# Nanobody replacements against CsgE from Salinibacter ruber

The surface covered by this nanobody on CsgE, a curli production assembly/transport protein, spans a helix near the C-terminus, the loop after it and a neighboring strand. All structures and binding effects described here were predicted by computation, and none was measured.

Target sequence: MKKGISVAGLIIDRTHSVIGRDFQDAFNDHWTEPEGVSSFTIRIDEQPLPQFGSKIQVSVEGTTLFQAQLRPEYQRIRKAARQAAARTRYYLQEFYEPREVY

Starting nanobody: DVQLVESGGGVVQPGGSLRLSCVASGYSIKKLDMGWYRQAPGKEREKVAHITSGSRQTYADSAKGRFTISRDESKNTVYLQMNSLRPEDTAAYYCRAFRIETFRSYWGQGTLVTVSS

Predicted structure:
Amino acid sequence: MKKGISVAGLIIDRTHSVIGRDFQDAFNDHWTEPEGVSSFTIRIDEQPLPQFGSKIQVSVEGTTLFQAQLRPEYQRIRKAARQAAARTRYYLQEFYEPREVY
Amino acid sequence: DVQLVESGGGVVQPGGSLRLSCVASGYSIKKLDMGWYRQAPGKEREKVAHITSGSRQTYADSAKGRFTISRDESKNTVYLQMNSLRPEDTAAYYCRAFRIETFRSYWGQGTLVTVSS
Repeated sequence: MKKGISVAGLIIDRTHSVIGRDFQDAFNDHWTEPEGVSSFTIRIDEQPLPQFGSKIQVSVEGTTLFQAQLRPEYQRIRKAARQAAARTRYYLQEFYEPREVY
Repeated sequence: DVQLVESGGGVVQPGGSLRLSCVASGYSIKKLDMGWYRQAPGKEREKVAHITSGSRQTYADSAKGRFTISRDESKNTVYLQMNSLRPEDTAAYYCRAFRIETFRSYWGQGTLVTVSS
């Protein structure tokens, strides 16, 4: 059995719009592992907003770290994803405590 | 906006104890990540202890076993109980609150702790 790796998985709900996919790809491109932090899970959720694009939300174990209303405008999606990645890394580094296993 | 006021600092002999208090106003500490930091003369500010909104506690290595962070939600106050104090604990101690909805930190004005031999 392989030793657990502390890198979090990214989970997007069942919404598969261009906005959500582009956001996730850009988030991953900008993601840097926080030092000395393990056992975290980052969740990226998308809620469609008819006529207004999508609401994107990034959270760690129920704590929302970033949210934005985005249209399918690639450069704006990438900028939002960079900010989300930076906020998420900062939060994990400064405030996150892994869930206690026992 | 969140305002933080620290108190409880003072002069104490090595081996002594102090309890610092940080009273928050403008927002409930139930929804804040809170911490204590310190800055000795000529040194950078460093983390001492944190307590999350979920009441999980963490400590810097220099504080483990000697300091305890706690909170009293009814008084909207966070405490740092400091025991077995050493001269190297001499510093200005600052309370920090972090409000996730705005991604903003708030700092108190600090309280001075002097441990003199």

Residues are numbered sequentially along each chain, without an antibody numbering scheme. The starting design could not be placed reliably on the target. Each trial modified the best design so far and was compared with it.

## Trial 1: T52->L, R56->K, I100->P, F103->M

T52->L and R56->K in CDR2, with I100->P and F103->M in CDR3, were predicted to be damaging. Neither design had a dependable binding position, so contacts could not explain the difference. The starting design was kept.

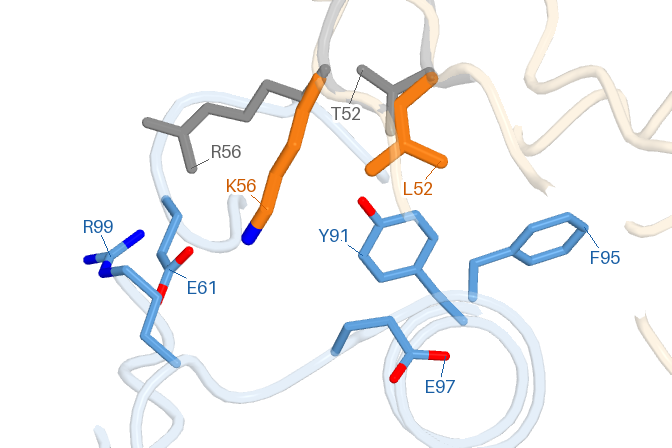
R56->K and T52->L near target E61, Y91, F95 and E97, with the old binder overlaid on the new pose (old side chains gray, new orange, target blue). Here and below, any dashes link polar atoms that lie close in one sampled model; the text follows the consensus of the predictions, so the two can differ.

## Trial 2: R56->M, F98->T, I100->F, F103->Q

The combination of R56->M in CDR2 and F98->T, I100->F and F103->Q in CDR3 underperformed in silico. It removed a positive charge and rearranged the aromatic groups of CDR3, but placement remained too uncertain to interpret. It was dropped.

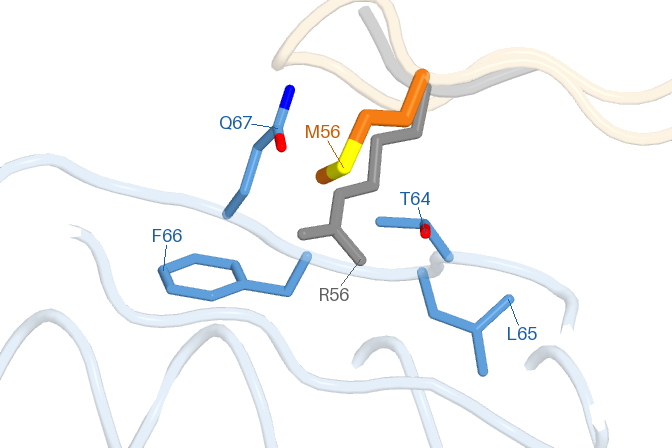
R56->M near target T64, L65, F66 and Q67, with the old binder overlaid on the new pose.

## Trial 3: D33->V, G54->S, T58->N, I100->P

With D33->V in CDR1, G54->S and T58->N in CDR2 and I100->P in CDR3, the nanobody was far more likely to bind, by the model. A well-defined complex appeared. Binder V33 rested against target F95, binder N58 lay against and hydrogen-bonded to target E97, and binder P100 met target T63. Binder S54 made no lasting contact.

Valine plausibly suited an aromatic neighbor better than charged aspartate, and proline may have stiffened CDR3, though it had not sufficed in trial 1. No replacement could be credited alone, and all four were carried forward.

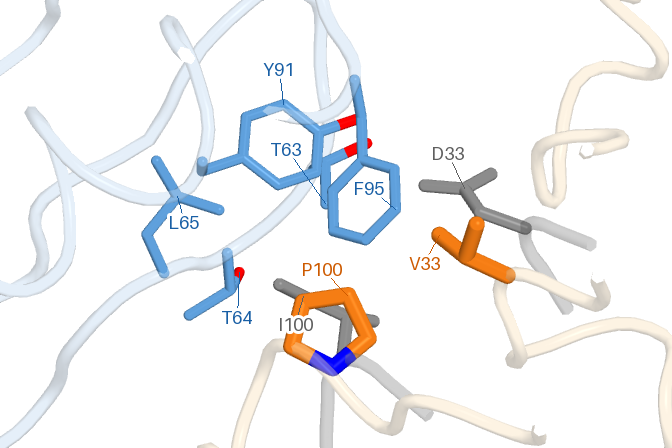
I100->P and D33->V near target T63, T64, L65, Y91 and F95.

## Trial 4: R56->D

R56->D in CDR2 was predicted to weaken binding. The arginine had formed a salt bridge with target E61 and a hydrogen bond to the target E97 backbone, despite lying near the like-charged target R99. Aspartate only grazed E61, which probably repelled it.

The nanobody shifted, and binder F98 lost target Y90. New contacts from binder Y37 and R96 to target E94, and from binder H50 to target Y96, did not compensate. Arginine was retained.

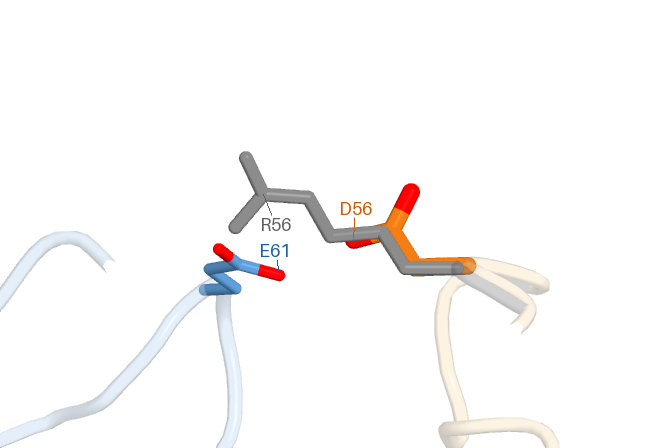
R56->D beside target E61.

## Trial 5: T102->V, F103->I

T102->V and F103->I in CDR3 were computed to be unfavorable. Binder position 102 made no stable contact either way, while I103 sat against target R87 and Y90 as phenylalanine had. Binder R96 even gained a salt bridge to target E94, and the binder E101 backbone a hydrogen bond to target R87. These contacts did not explain the decline, although a flat ring may fit R87 and Y90 better. The pair was discarded.

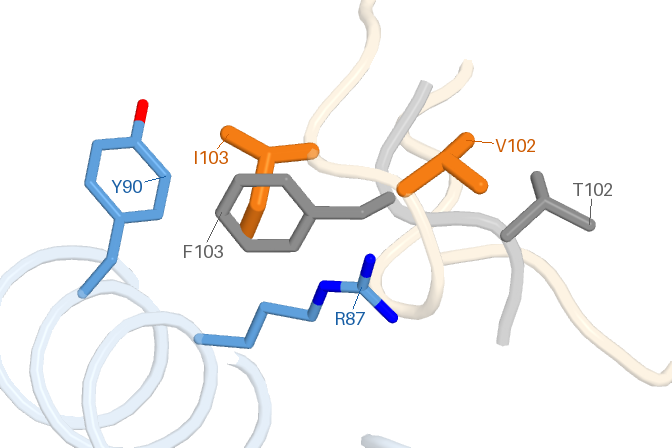
F103->I and T102->V with target R87 and Y90.

## Trial 6: R56->T, Q57->M, R96->V, P100->N

Together, R56->T and Q57->M in CDR2 and R96->V and P100->N in CDR3 were predicted to be severely damaging. The model could no longer place the nanobody reliably. Binder R56 had paired with target E61, R96 had hydrogen-bonded to target Y90, and P100 had touched target T63, whereas Q57 had only brushed target E97. Losing both arginines beside an acidic surface probably contributed. None was kept.

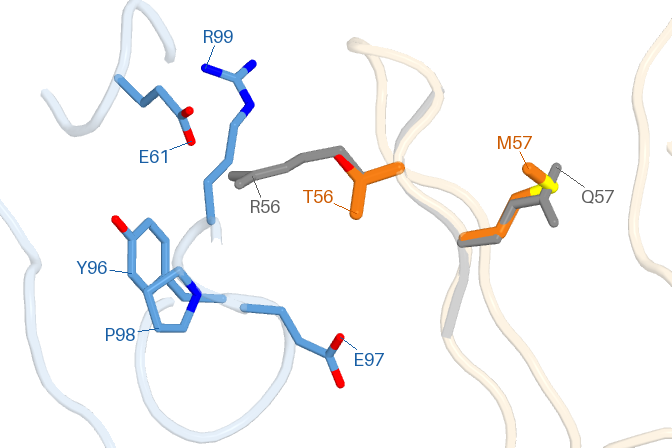
R56->T and Q57->M overlaid on the earlier pose, near target E61, Y96, E97 and R99.

## Trial 7: S53->I, E101->L

The variant with S53->I in CDR2 and E101->L in CDR3 outperformed in silico. Binder position 53 only skimmed target T63, before and after. Binder L101 kept the glutamate's contact with target T64, reached target Q67 and made a backbone hydrogen bond to target R87. Binder R96 also gained a salt bridge to target E94.

Leucine may lie against the strand more easily than a carboxylate that must shed water, although it was not tested alone. Both replacements were carried forward.

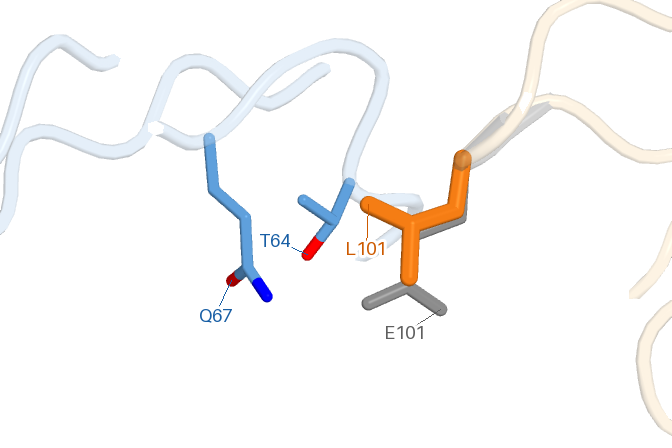
E101->L beside target T64 and Q67.

## Trial 8: Q57->L

Q57->L in CDR2 was predicted to be tolerated, with essentially no change. Neither side chain engaged the target consistently, which probably explained the indifference. Binder S54 gained a hydrogen bond to target E61, while binder L101 lost its bond to target R87. Glutamine stayed.

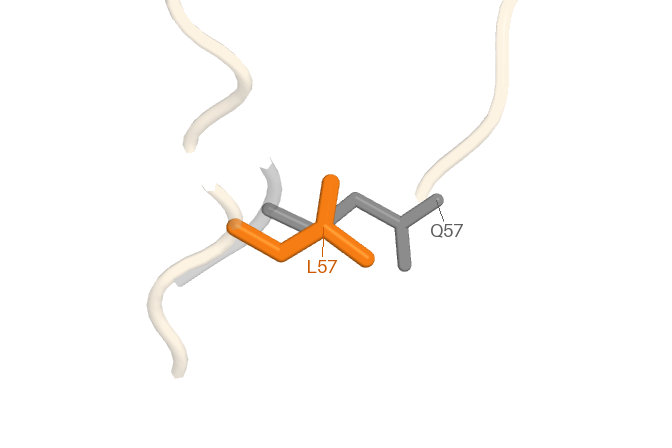
Q57->L, with no target residue close enough to draw.

## Trial 9: S54->T, T102->V

S54->T in CDR2 and T102->V in CDR3 left the nanobody about equally likely to bind, by the model. Binder T54 came just within reach of target E61 and T63, and position 102 remained at the fringe of target R87. Both sites appeared peripheral, which cast suspicion on F103->I in trial 5. Neither replacement was adopted.

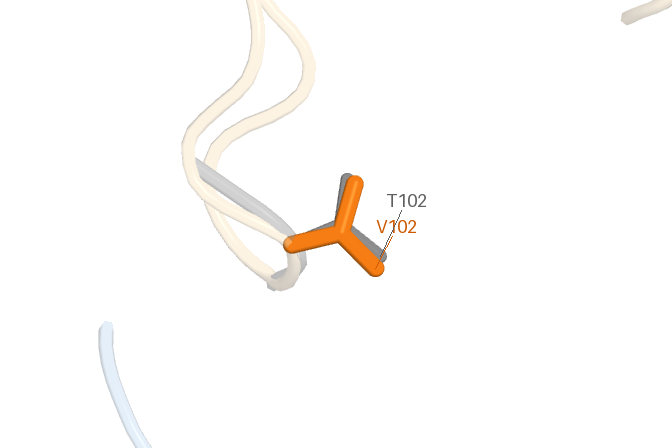
T102->V, with no target residue close enough to draw.

## Trial 10: R96->Q

R96->Q in CDR3 was computed to be unfavorable. The arginine had hydrogen-bonded to target Y90 and formed a salt bridge with target E94, whereas glutamine held no stable contact. A shorter, neutral side chain apparently lacked the necessary reach and charge, so arginine stayed.

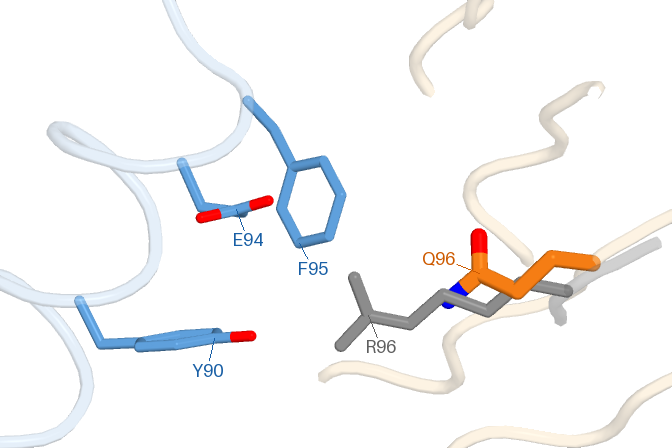
R96->Q near target Y90, E94 and F95.

## Trial 11: N58->H, F98->V

N58->H in CDR2 and F98->V in CDR3 were predicted to weaken binding sharply. Binder N58 had hydrogen-bonded to target E97, and binder F98 had nestled against target Y90 and F95. The variant had no trustworthy placement. Either the bulkier histidine or the missing phenyl ring could have been responsible, and both replacements were dropped.

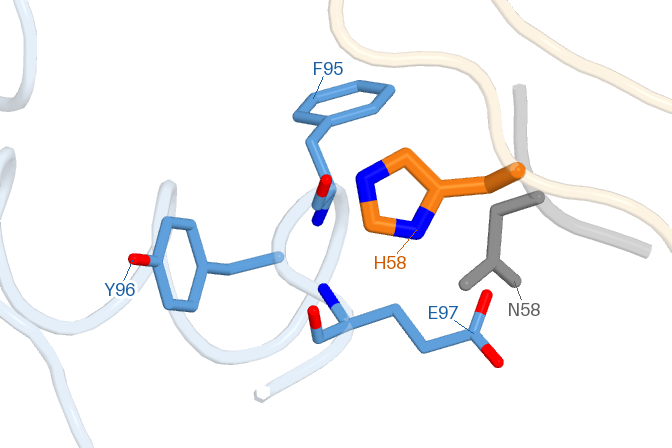
N58->H near target F95, Y96 and E97.

## Trial 12: R56->L, F98->W, P100->K, F103->Y

A design carrying R56->L in CDR2 and F98->W, P100->K and F103->Y in CDR3 was much less likely to bind, by the model. Its position became uncertain. Leucine could not reproduce the salt bridge to target E61, the larger rings may have crowded target R87, Y90 and F95, and lysine put a flexible, charged group where proline had met target T63. The causes were inseparable, and the set was discarded.

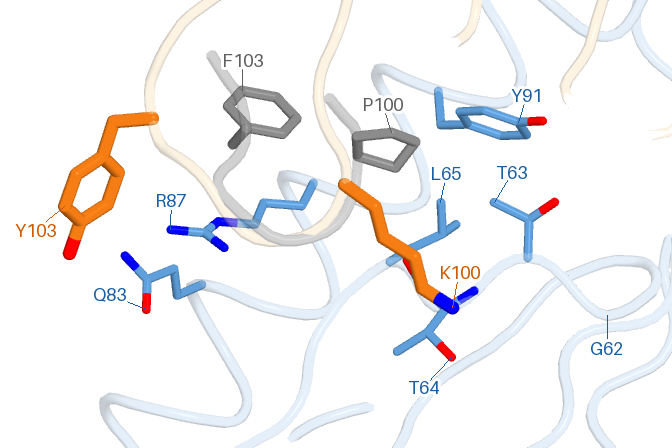
P100->K and F103->Y overlaid on the earlier pose, near target T63, T64, R87 and Y91.

## Trial 13: V33->W, R96->I, P100->E, F103->I

V33->W in CDR1, with R96->I, P100->E and F103->I in CDR3, underperformed heavily in silico. No reliable complex remained. Tryptophan may have been too large for valine's place against target F95, and I96 could not pair with target E94. The binder residues touching target T63, R87 and Y90 changed too, so no single cause emerged. Nothing was retained.

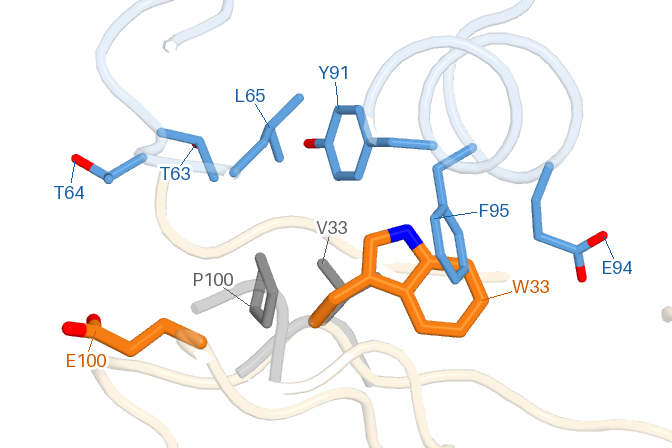
V33->W and P100->E overlaid on the earlier pose, near target T63, Y91, E94 and F95.

## Trial 14: H50->K, R96->W, L101->E, F103->Y

H50->K in CDR2 and R96->W, L101->E and F103->Y in CDR3 were computed to be strongly unfavorable. The model found no convincing arrangement. Binder H50 had lain against target F95 and hydrogen-bonded to its backbone, a fit lysine might not reproduce. The set also removed the partner of target E94, restored a charge beside target T64 and added a hydroxyl near target R87 and Y90. Any of these could have contributed, and all were dropped.

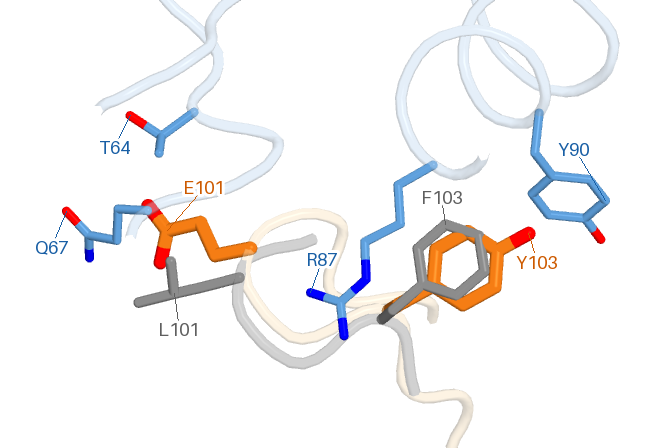
F103->Y and L101->E near target T64, Q67, R87 and Y90.

## Trial 15: T52->W, F103->P

Pairing T52->W in CDR2 with F103->P in CDR3 was predicted to be highly damaging. Binder T52 had only brushed target Y91 and F95, while binder F103 had leaned on target R87 and Y90. The variant's placement was unreliable, perhaps because tryptophan overfilled the space or proline removed the ring and distorted CDR3. Neither was kept.

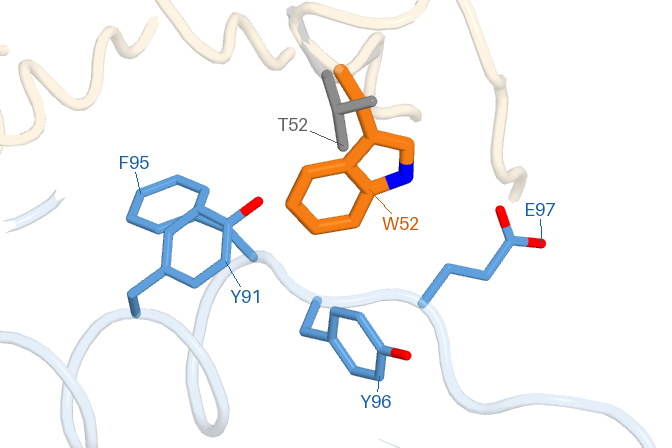
T52->W near target Y91, F95, Y96 and E97.

## Trial 16: R56->I, Y59->N, F98->S, P100->L

With R56->I and Y59->N in CDR2 and F98->S and P100->L in CDR3, the design was far less likely to bind, by the model. It lost its defined position. Binder Y59 had made no lasting contact, so the likelier causes were the missing charge beside target E61, the missing ring against target Y90 and F95, or the loss of proline at target T63. The set was discarded.

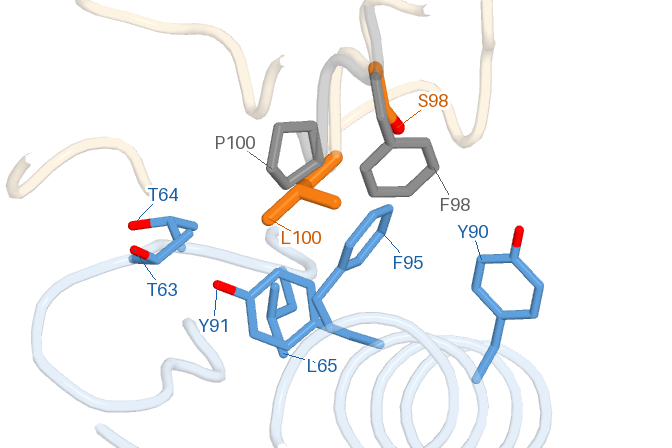
P100->L and F98->S overlaid on the earlier pose, near target T63, Y90, Y91 and F95.

## Trial 17: T52->L

T52->L in CDR2 was predicted to strengthen binding. Where threonine had skimmed target Y91 and F95, leucine settled against target Y96, probably because its longer nonpolar side chain could reach that ring.

Binder framework residue K47 gained contact with target E94 and a hydrogen bond to the target Q93 backbone. Binder N58 gained a hydrogen bond to the target F95 backbone as binder H50 lost its own. Binder F98 lost target Y90, and binder L101 its bond to target R87. The replacement was kept. Its presence in trial 1 suggested that its value depended on the accompanying residues.

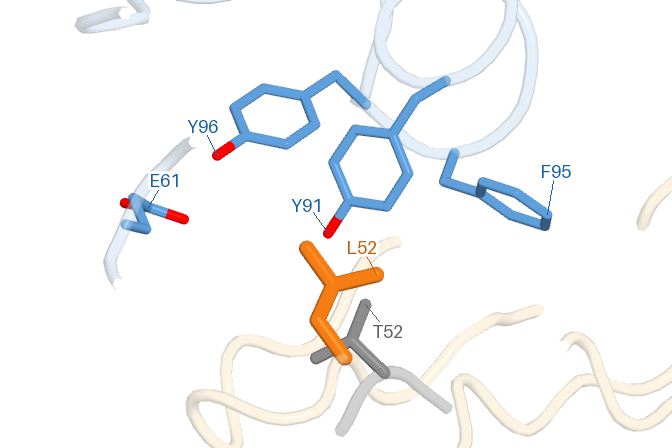
T52->L near target E61, Y91, F95 and Y96.

## The resulting design

The trial 17 design was the best overall, with a confidently modelled interface and far better predicted binding than the start. It carried D33->V, T52->L, S53->I, G54->S, T58->N, I100->P and E101->L.

Final nanobody: DVQLVESGGGVVQPGGSLRLSCVASGYSIKKLVMGWYRQAPGKEREKVAHILISSRQNYADSAKGRFTISRDESKNTVYLQMNSLRPEDTAAYYCRAFRPLTFRSYWGQGTLVTVSS

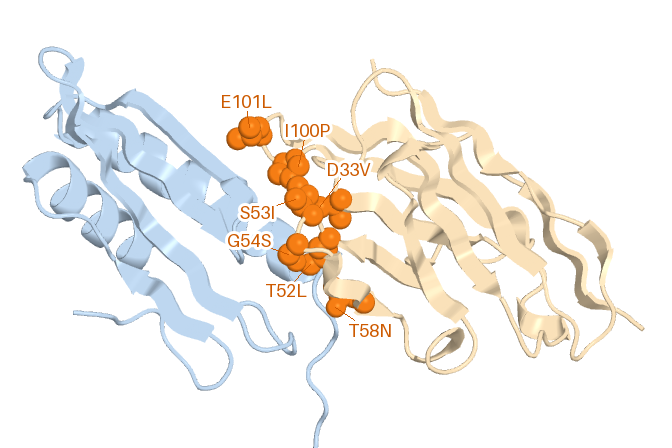
The final complex, with the target pale blue, the binder pale orange and side chains that differ from the start as orange spheres.

## What this target wants from a binder

The predictions favored nonpolar and aromatic surfaces against the target's rings: binder V33, H50 and F98 around target F95, binder L52 against target Y96, and binder F103 against target R87 and Y90. Along the strand, binder P100 and L101 covered target T63 and T64.

The target's glutamates were met by positive charges and hydrogen-bond donors. Single replacements supported binder R56 opposite target E61, and binder R96 opposite target E94 and Y90. In the final model, binder framework residues Y37 and K47 also engaged E94, while binder N58 and framework K64 met target E97.

The predictions argued most directly against an acid at binder position 56 or a shorter, neutral residue at 96. Tryptophan at binder 33 or 52, and departures from F98 or F103, also fared poorly, but only in combinations. Binder positions 54, 57 and 102 appeared to offer room for modest variation.